# A nanobody on an acyl carrier protein: reading an interface one mutation at a time

## Ser45 and its surroundings

The most distinctive residue of this site is Ser45 of the target, an acyl carrier protein from *Streptomyces cellostaticus*. In carrier proteins, the conserved serine at this position holds the phosphopantetheine arm that carries the growing chain. Around it lie greasy residues (Val46, Met48, Val49, Leu52, Leu53, Phe64, Leu68, Phe73) and charged ones (Arg39, Glu50, Glu56, Asp65, Asp69).

The binder is a nanobody, which meets this surface with its three variable loops, CDR1, CDR2 and CDR3. Its residues are numbered sequentially along the chain. No binding has been measured here: the structures and the effects of every mutation are computed predictions.

Target sequence: MSVDNVEQPCWDEKFDSVLRQILPELPAVTPEIWDRELRALGLNSVKMVELLLRLETAYGTTLFDDDLDHRHFSTPRTMWDFVARRVNLDAAK

Starting nanobody sequence: QVQLVESGGGLVQAGDSLRLSCAASGRTDGLLLMGWFRQAPGKERERVASIFLYFDMPDYADSVKGRFTISRDNAKRTLYLQMNTLKPEDTAVYYCAAFDRDLRYYWGQGTQVTVSS

In silico complex, binder last:
Amino acid sequence: MSVDNVEQPCWDEKFDSVLRQILPELPAVTPEIWDRELRALGLNSVKMVELLLRLETAYGTTLFDDDLDHRHFSTPRTMWDFVARRVNLDAAK
Amino acid sequence: QVQLVESGGGLVQAGDSLRLSCAASGRTDGLLLMGWFRQAPGKERERVASIFLYFDMPDYADSVKGRFTISRDNAKRTLYLQMNTLKPEDTAVYYCAAFDRDLRYYWGQGTQVTVSS
Repeated sequence: MSVDNVEQPCWDEKFDSVLRQILPELPAVTPEIWDRELRALGLNSVKMVELLLRLETAYGTTLFDDDLDHRHFSTPRTMWDFVARRVNLDAAK
Repeated sequence: QVQLVESGGGLVQAGDSLRLSCAASGRTDGLLLMGWFRQAPGKERERVASIFLYFDMPDYADSVKGRFTISRDNAKRTLYLQMNTLKPEDTAVYYCAAFDRDLRYYWGQGTQVTVSS
């Protein structure tokens, strides 16, 4: 039995911290913001590049490669899914 | 090291068009973002347009949206700013900028754009 399997947000704390460093005016993490368009939350191309670079550092992974697709930047959830997939692929090696 | 050299500035009439060019040279393969900034006398430098180089995904300041278009020619390592329907308030020194994987910004020396009424 795992008592630490309590309700979790859509993404982990590391992702949340980086996201809020780039978009400091984000409201509290609620399901409503998970699928909100990132550009509507204030993400522009400058902030997007900075966000991706900070995520690469935070997770020790490469995000700027051939698999990077504009759809990964649609919402916080899709960006998290991309990051989590990359981290999982790196661990499988 | 990346070097950026702007050209194409000048004096034009309100309503005219002008195309700025920025030639990039040196170690350009690590660049992630390029853009155009401007600074009018007595004002802070402001972003005009930027483009994420992985997808050619542009962003524009509200004041130029619909009038200016950022684009690039990868074969010539050149960034462009097409400026249509110019207004006197567009008068400024325009700077090309680039941002690389090492979190370094590179700036050109600027080109003057003056729009007379």

Each mutant below changes the best design so far. Before reading on from each mutation, try to guess its effect from what the old residue touches.

## CDR2 over Met48 and Val49

The first mutant carries p.Phe52Trp. Phe52, in CDR2, lies against the target's Met48, Val49, Phe64 and Leu68, an entirely greasy set of neighbours. The mutant is inferior by the score, so Phe52 stays. Trp52 keeps Met48 and Val49 but exchanges Phe64 and Leu68 for Leu52 and Phe73. Nearby, the binder's Met57 leaves Arg39 and Met48 for His70, while Tyr54 gains a hydrogen bond to the backbone of Asp65. Tryptophan is also aromatic, so the likely problem is its larger size, which seems to disturb the packing around it.

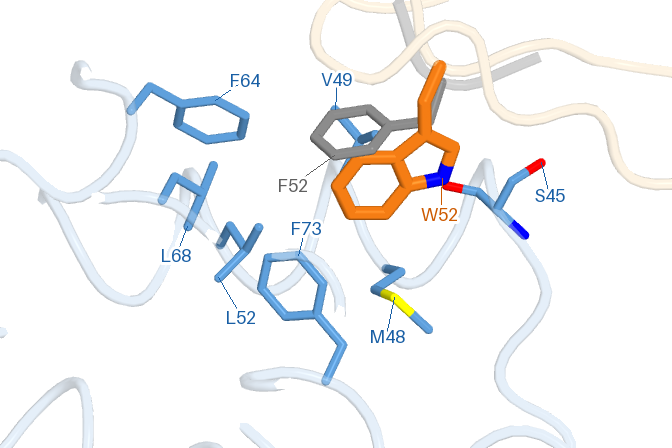
Close-up of p.Phe52Trp, with the old side chain in gray, the new one in orange and the target's residues, including Met48, Val49, Phe64 and Phe73, in blue. Here and below, any dashes link polar atoms that lie close in one sampled model; a bond that most other predictions lack is treated as absent in the text.

## CDR3 near Leu53

The next mutant carries p.Asp100Glu. Asp100, in CDR3, only grazes the target's Leu53. Predicted affinity is essentially unchanged, and the best design so far is kept. Glu100 makes no lasting contact with the target. The model also loses the salt bridge between the binder's Asp59 and the target's Arg39, without a visible penalty. Both side chains are acidic and neither is much engaged, which probably explains the small effect.

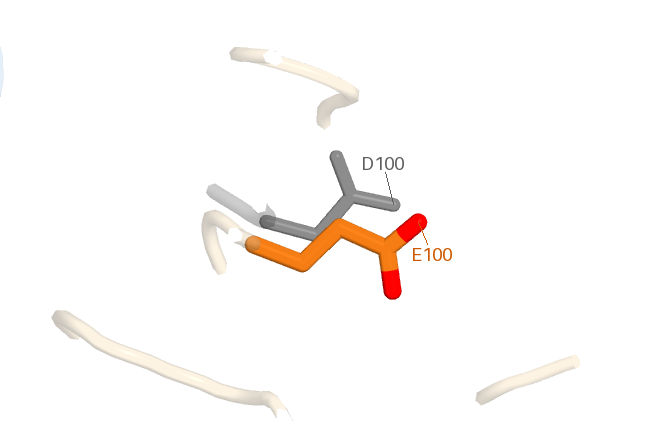
Close-up of p.Asp100Glu, where no target residue is close enough to be drawn.

Two mutations come together in the following mutant: p.Phe52His and p.Leu103Ala. Phe52 has the greasy contacts already described, and Leu103, in CDR3, lies against the target's Leu53. The pair is expected to reduce affinity, and neither mutation is carried forward. The model places neither new side chain reliably, so their contacts cannot be read. Histidine is more polar than phenylalanine and alanine is smaller than leucine, so a loss of greasy packing is plausible, but the two effects cannot be separated.

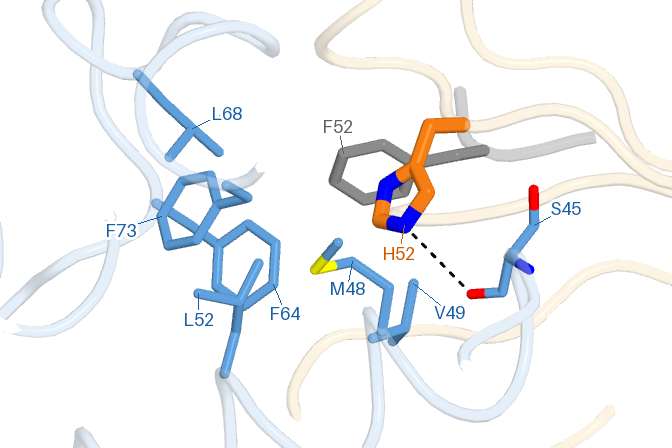
Close-up of p.Phe52His, with the target's Met48, Val49, Phe64 and Leu68 among the residues drawn.

## The polar corner at Ser45 and Arg39

Ser50, in CDR2, forms a hydrogen bond with the target's Ser45. The mutation p.Ser50Tyr replaces this small polar residue with a large aromatic one. The mutant scores level with the best design so far, which remains in place. Tyr50 gives up the hydrogen bond and rests against Val46 instead, while the binder's Leu103 loses its contact with Leu53. Greasy contact by the aromatic ring may offset the lost polar one.

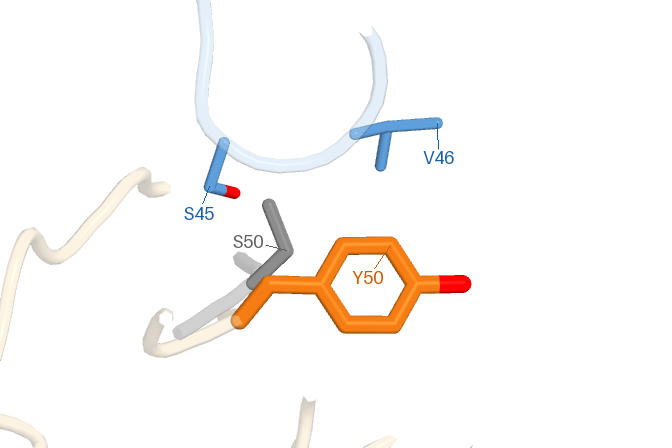
Close-up of p.Ser50Tyr, with the target's Ser45 and Val46.

Asp59, also in CDR2, is the most polar anchor of the starting design. It forms a salt bridge with the target's Arg39, hydrogen bonds to both the side chain and the backbone of Ser45, and packing contacts with Asn44 and Ser45. The mutation is p.Asp59Gln. Predicted affinity falls sharply, and Asp59 is retained. Gln59 has no reliable placement in the model. Glutamine is longer and uncharged, so it cannot form the salt bridge. That is unlikely to be the whole story, because p.Asp100Glu also loses this bridge at no predicted cost; the hydrogen bonds at Ser45 may matter too.

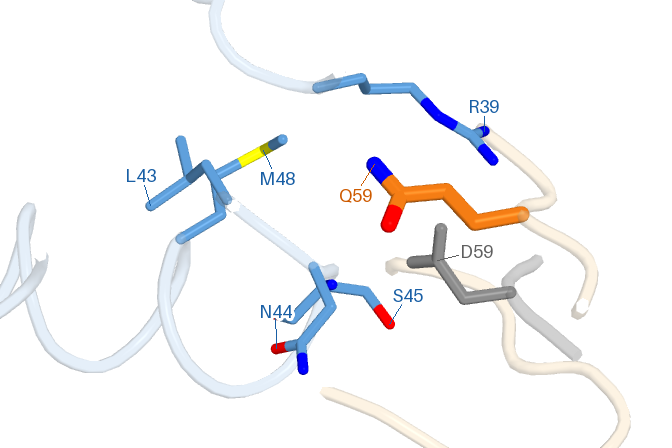
Close-up of p.Asp59Gln, with the target's Arg39, Asn44 and Ser45 among the residues drawn.

## From Phe64 to Val46 and Glu56

Position 52 returns with p.Phe52Asp, which puts a negative charge where Phe52 touches Met48, Val49, Phe64 and Leu68. The mutant is inferior by the score, and phenylalanine stays once more. Asp52 touches only Met48. Met57 loses its own contact with Met48, although Tyr54 gains a hydrogen bond to the backbone of Asp65. A small charged side chain probably cannot replace the greasy contacts of an aromatic ring.

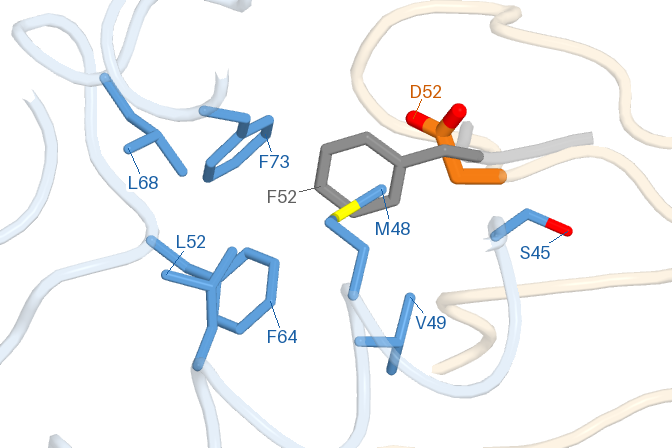
Close-up of p.Phe52Asp, with the target's Met48, Val49, Phe64 and Leu68 among the residues drawn.

Tyr105, near the end of CDR3, makes only slight contact with the target's Val46. The mutation here is p.Tyr105Trp. The mutant is neither superior nor inferior by the score, so the best design so far does not change. Trp105 packs more firmly against Val46, the binder's Arg47 reaches Asn44, and Tyr54 gains a hydrogen bond to the backbone of Asp65. Against this, Met57 loses Arg39. These gains and losses may simply balance.

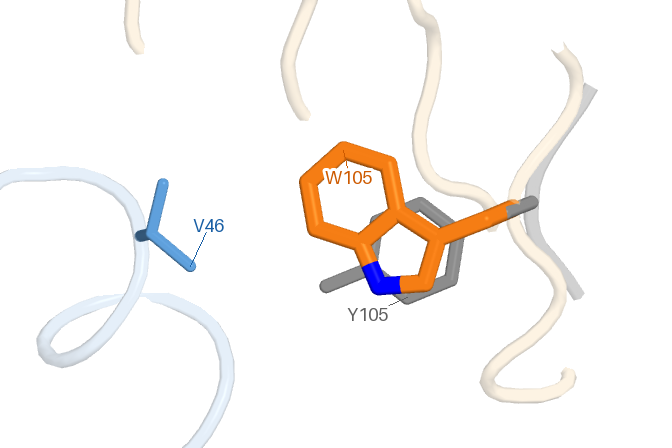
Close-up of p.Tyr105Trp, with the target's Val46.

Arg101, in CDR3, forms a hydrogen bond to the backbone of the target's Phe64. The mutation p.Arg101Tyr exchanges its positive charge for an aromatic ring. No real change in affinity is predicted, and Arg101 is kept. Tyr101 forms a hydrogen bond with Glu56 and packs against Phe64, while the salt bridge between Asp59 and Arg39 disappears from the model. Tyrosine is both polar and aromatic, which may let it stand in for arginine here.

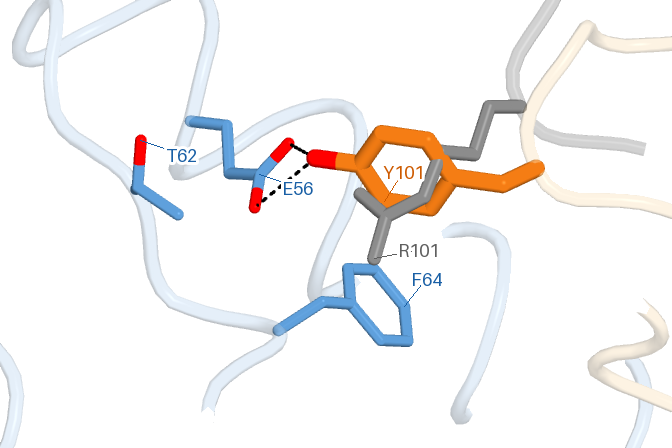
Close-up of p.Arg101Tyr, with the target's Glu56, Thr62 and Phe64.

## CDR3 over Leu53

This mutant combines p.Phe99Leu and p.Leu103Arg. Phe99 packs against the target's Val49 and Leu53, and Leu103 against Leu53. The pair is superior by the score, and both mutations are carried forward. Leu99 keeps Val49 but not Leu53. Arg103 still packs against Leu53 and adds a salt bridge with Glu50, although it also sits near the like charge of the target's Arg54. The new salt bridge is a likely contributor, but this mutant alone cannot divide the credit between the two mutations.

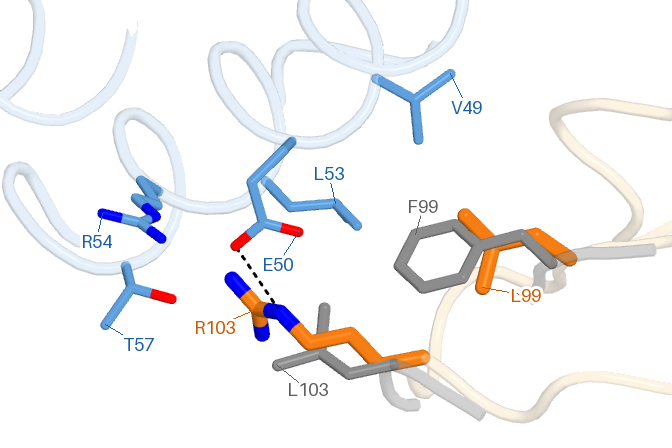
Close-up of p.Phe99Leu and p.Leu103Arg, with the target's Val49, Glu50, Leu53 and Arg54 among the residues drawn.

## From Ser45 across to Phe73

Ile51, in CDR2, brushes the target's Ser45. The mutation p.Ile51Val trims it slightly. Predicted affinity holds steady, and the best design so far stands. Val51 makes the same slight contact. The two side chains are similarly greasy and close in size, which fits the lack of effect.

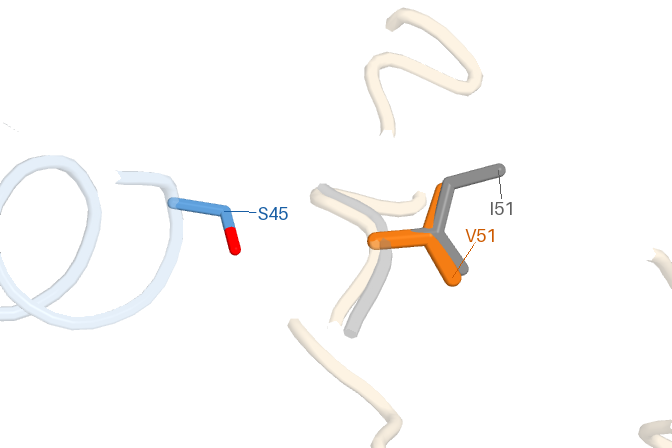
Close-up of p.Ile51Val, with the target's Ser45.

The next pair is p.Phe55Thr and p.Arg101Leu. Phe55, in CDR2, packs against the target's Leu68, Asp69, His70 and Phe73. Arg101, in the best design so far, is modelled in a salt bridge with Glu56 and against Phe64. The pair is expected to reduce affinity greatly, and neither mutation is kept. Thr55 retains only Phe73, and Leu101 retains Phe64 without the salt bridge. Lost aromatic surface and lost charge are both plausible causes, and their shares are unknown.

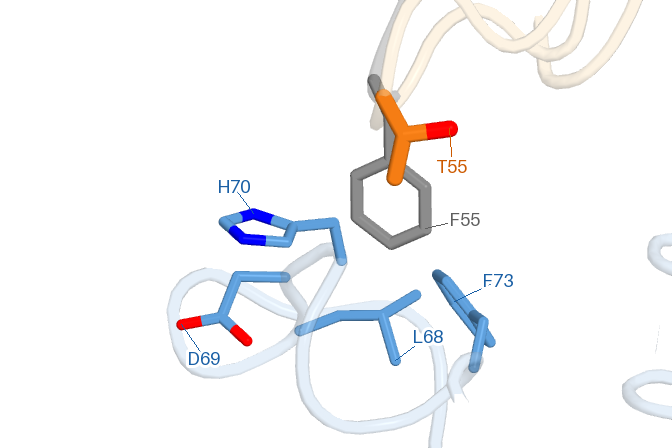
Close-up of p.Phe55Thr, with the target's Leu68, Asp69, His70 and Phe73.

Another pair joins p.Leu33Gln in CDR1 to p.Ile51Trp in CDR2. Leu33 packs against the target's Ser45, Val46 and Val49, and Ile51 still just brushes Ser45. By the score this mutant is far inferior, and both original residues remain. Gln33 gains hydrogen bonds to the side chain and backbone of Ser45 while keeping Val46 and Val49. Trp51 has no lasting contact, and the binder's Arg47 moves against Val46. The contacts of Gln33 look favourable, so they do not explain the fall; the bulk of Trp51 is one possible cause.

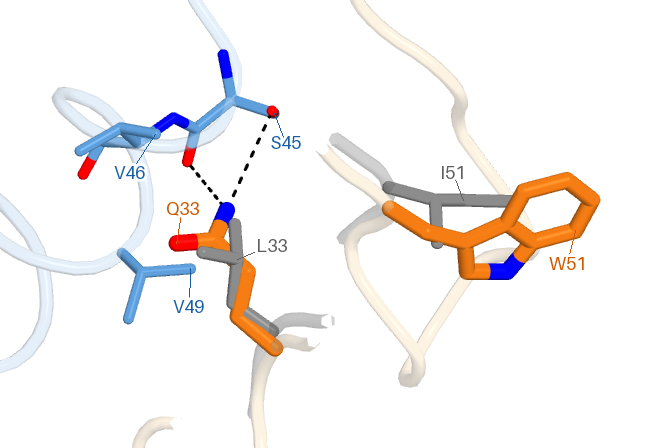
Close-up of p.Leu33Gln and p.Ile51Trp, with the target's Ser45, Val46 and Val49.

## The CDR2 rim, from Arg39 to His70

Asp56, in CDR2, has no lasting contact with the target. The mutation p.Asp56Gly removes its charged side chain. Predicted affinity rises, and Gly56 joins the best design so far. Glycine does not touch the target either; the only new contact is the neighbouring Met57 against Leu43. That is too little to explain the gain with confidence.

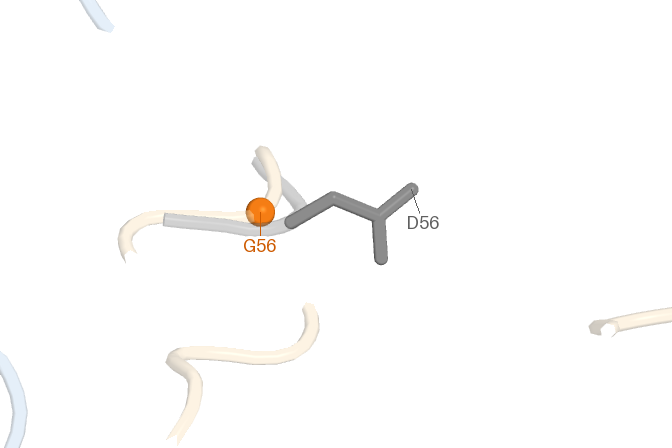
Close-up of p.Asp56Gly, where no target residue is close enough to be drawn.

The mutation p.Phe55Tyr adds a single hydroxyl group to the ring that packs against the target's Leu68, Asp69, His70 and Phe73. The mutant is inferior by the score, and Phe55 stays. Tyr55 keeps all four contacts and even gains hydrogen bonds to the backbone of Leu68 and Asp69. Elsewhere, Phe52 exchanges Leu52 for Phe73, Met57 exchanges Arg39 and Leu43 for Phe73, and Leu99 regains Val49. The added polar group may cost more than its new bonds return.

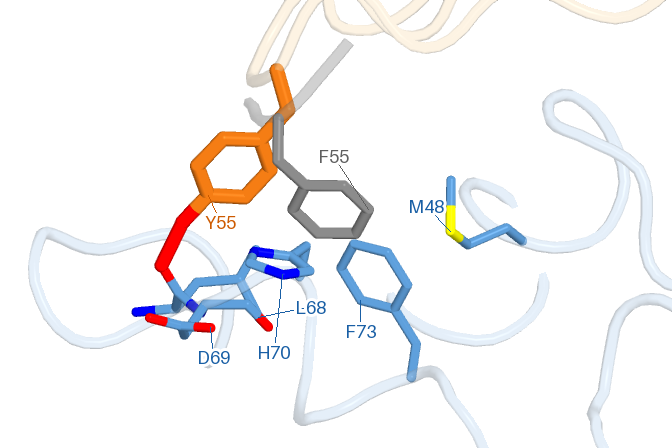
Close-up of p.Phe55Tyr, with the target's Met48, Leu68, Asp69, His70 and Phe73.

Pro58, in CDR2, forms a hydrogen bond with the target's Arg39 through its own backbone. The mutation is p.Pro58Arg. It is expected to enhance affinity, and Arg58 is carried forward. The backbone hydrogen bond survives, and Tyr54 now packs against Asp65. The arginine side chain itself has no listed contact, so the reason for the gain remains open.

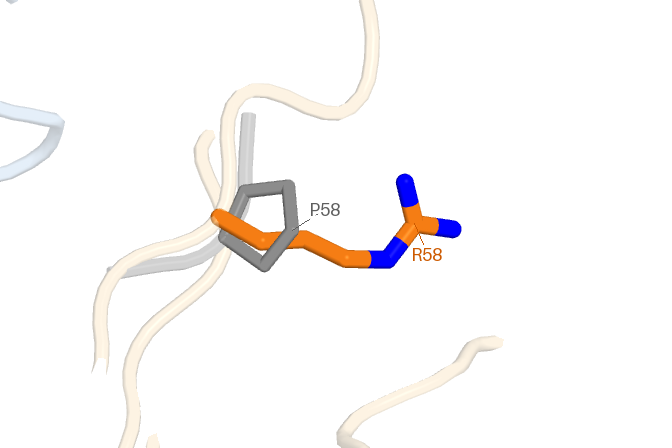
Close-up of p.Pro58Arg, where no target residue is close enough to be drawn.

## CDR3 beside Glu50

This mutant joins p.Arg58Pro, which restores the earlier proline, to p.Arg103Glu. Arg58 offers its backbone hydrogen bond to the target's Arg39; Arg103 holds Glu50 in a salt bridge, packs against Leu53 and lies near Arg54. Predicted affinity drops steeply, and both arginines stay. Pro58 has no lasting contact this time, and Glu103 keeps only Leu53. Phe52 loses Leu52, and Met57 loses Leu43 and Asn44, despite new contacts from Arg47, Tyr54 and Leu99. Placing a negative charge near Glu50 is probably harmful, though the change at position 58 may share the blame.

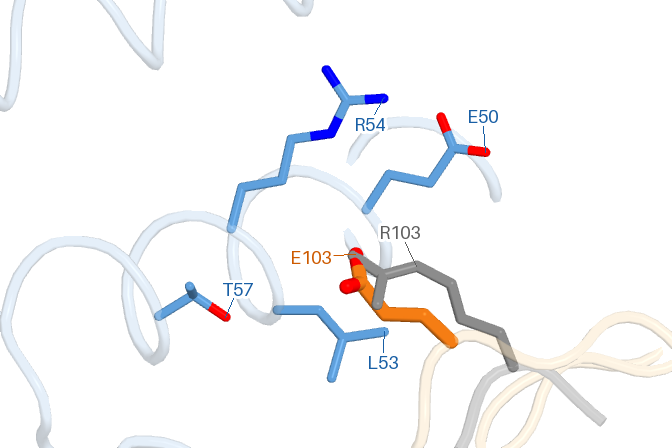
Close-up of p.Arg103Glu, with the target's Glu50, Leu53, Arg54 and Thr57.

Position 103 is then changed alone, by p.Arg103Gly, which removes the side chain that reaches Glu50 and Leu53. The mutant is far inferior by the score, and Arg103 is retained. Gly103 just skims Leu53. Phe52 also loses Leu68, and Tyr54 loses Asp65. With no side chain, glycine can supply neither the charge nor the packing of arginine, which likely accounts for much of the fall.

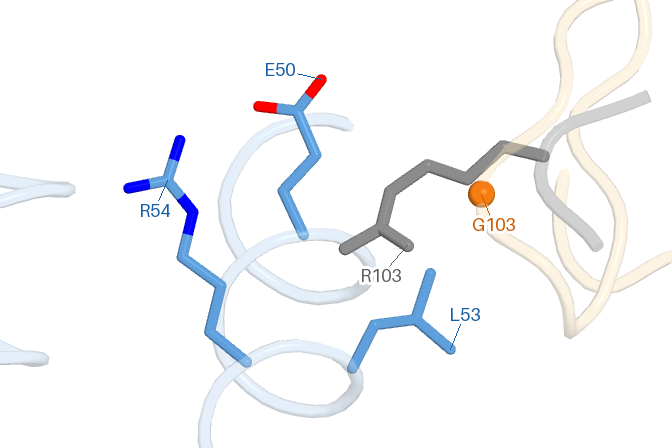
Close-up of p.Arg103Gly, with the target's Glu50, Leu53 and Arg54.

## The final design

The overall best design carries p.Phe99Leu, p.Leu103Arg, p.Asp56Gly and p.Pro58Arg. It is far superior to the starting nanobody by the score, though its modelled interface is only moderately certain.

Final nanobody sequence: QVQLVESGGGLVQAGDSLRLSCAASGRTDGLLLMGWFRQAPGKERERVASIFLYFGMRDYADSVKGRFTISRDNAKRTLYLQMNTLKPEDTAVYYCAALDRDRRYYWGQGTQVTVSS

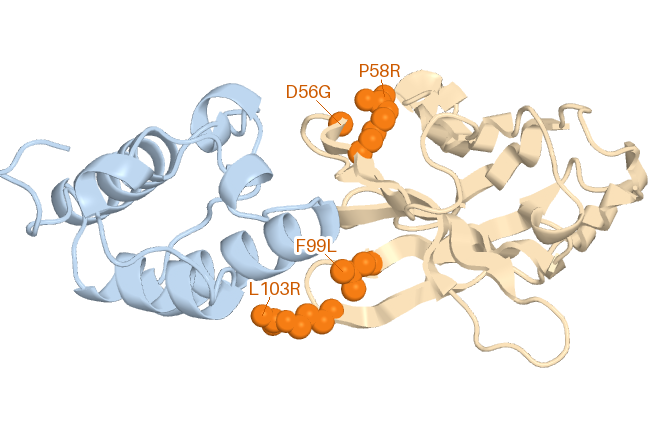
The whole final complex, with the target in pale blue, the binder in pale orange and the side chains that differ from the start as orange spheres.

## What this target wants from a binder

The predictions favor a greasy centre held by charged contacts at its edges. At position 52, they favor phenylalanine against Met48, Val49, Phe64 and Leu68: tryptophan and aspartate are both predicted to be worse, as is histidine when paired with a change at 103. Position 55 also favors phenylalanine, since even tyrosine lowers predicted affinity.

Asp59 suits the corner formed by Arg39 and Ser45, and glutamine is a poor substitute. Position 103 favors arginine, which can pair with Glu50 and pack against Leu53. Glycine there is costly, and glutamate appears so too, although it was tested only alongside another mutation. The benefit of Leu99 was never isolated.

Glycine at 56 and arginine at 58 each help on their own, for reasons the contacts do not settle. Positions 50, 51, 100, 101 and 105 tolerate at least one substitution: tyrosine, valine, glutamate, tyrosine and tryptophan, respectively. That tolerance has limits, because mutants that include Trp51 or Leu101 fare much worse, each with a second mutation that may be responsible.

The broad advice is to keep aromatic rings on the greasy patch, match charges at Arg39 and Glu50, and avoid polar or acidic replacements at position 52. A new hydrogen bond is no guarantee of a better prediction, as Tyr55 shows.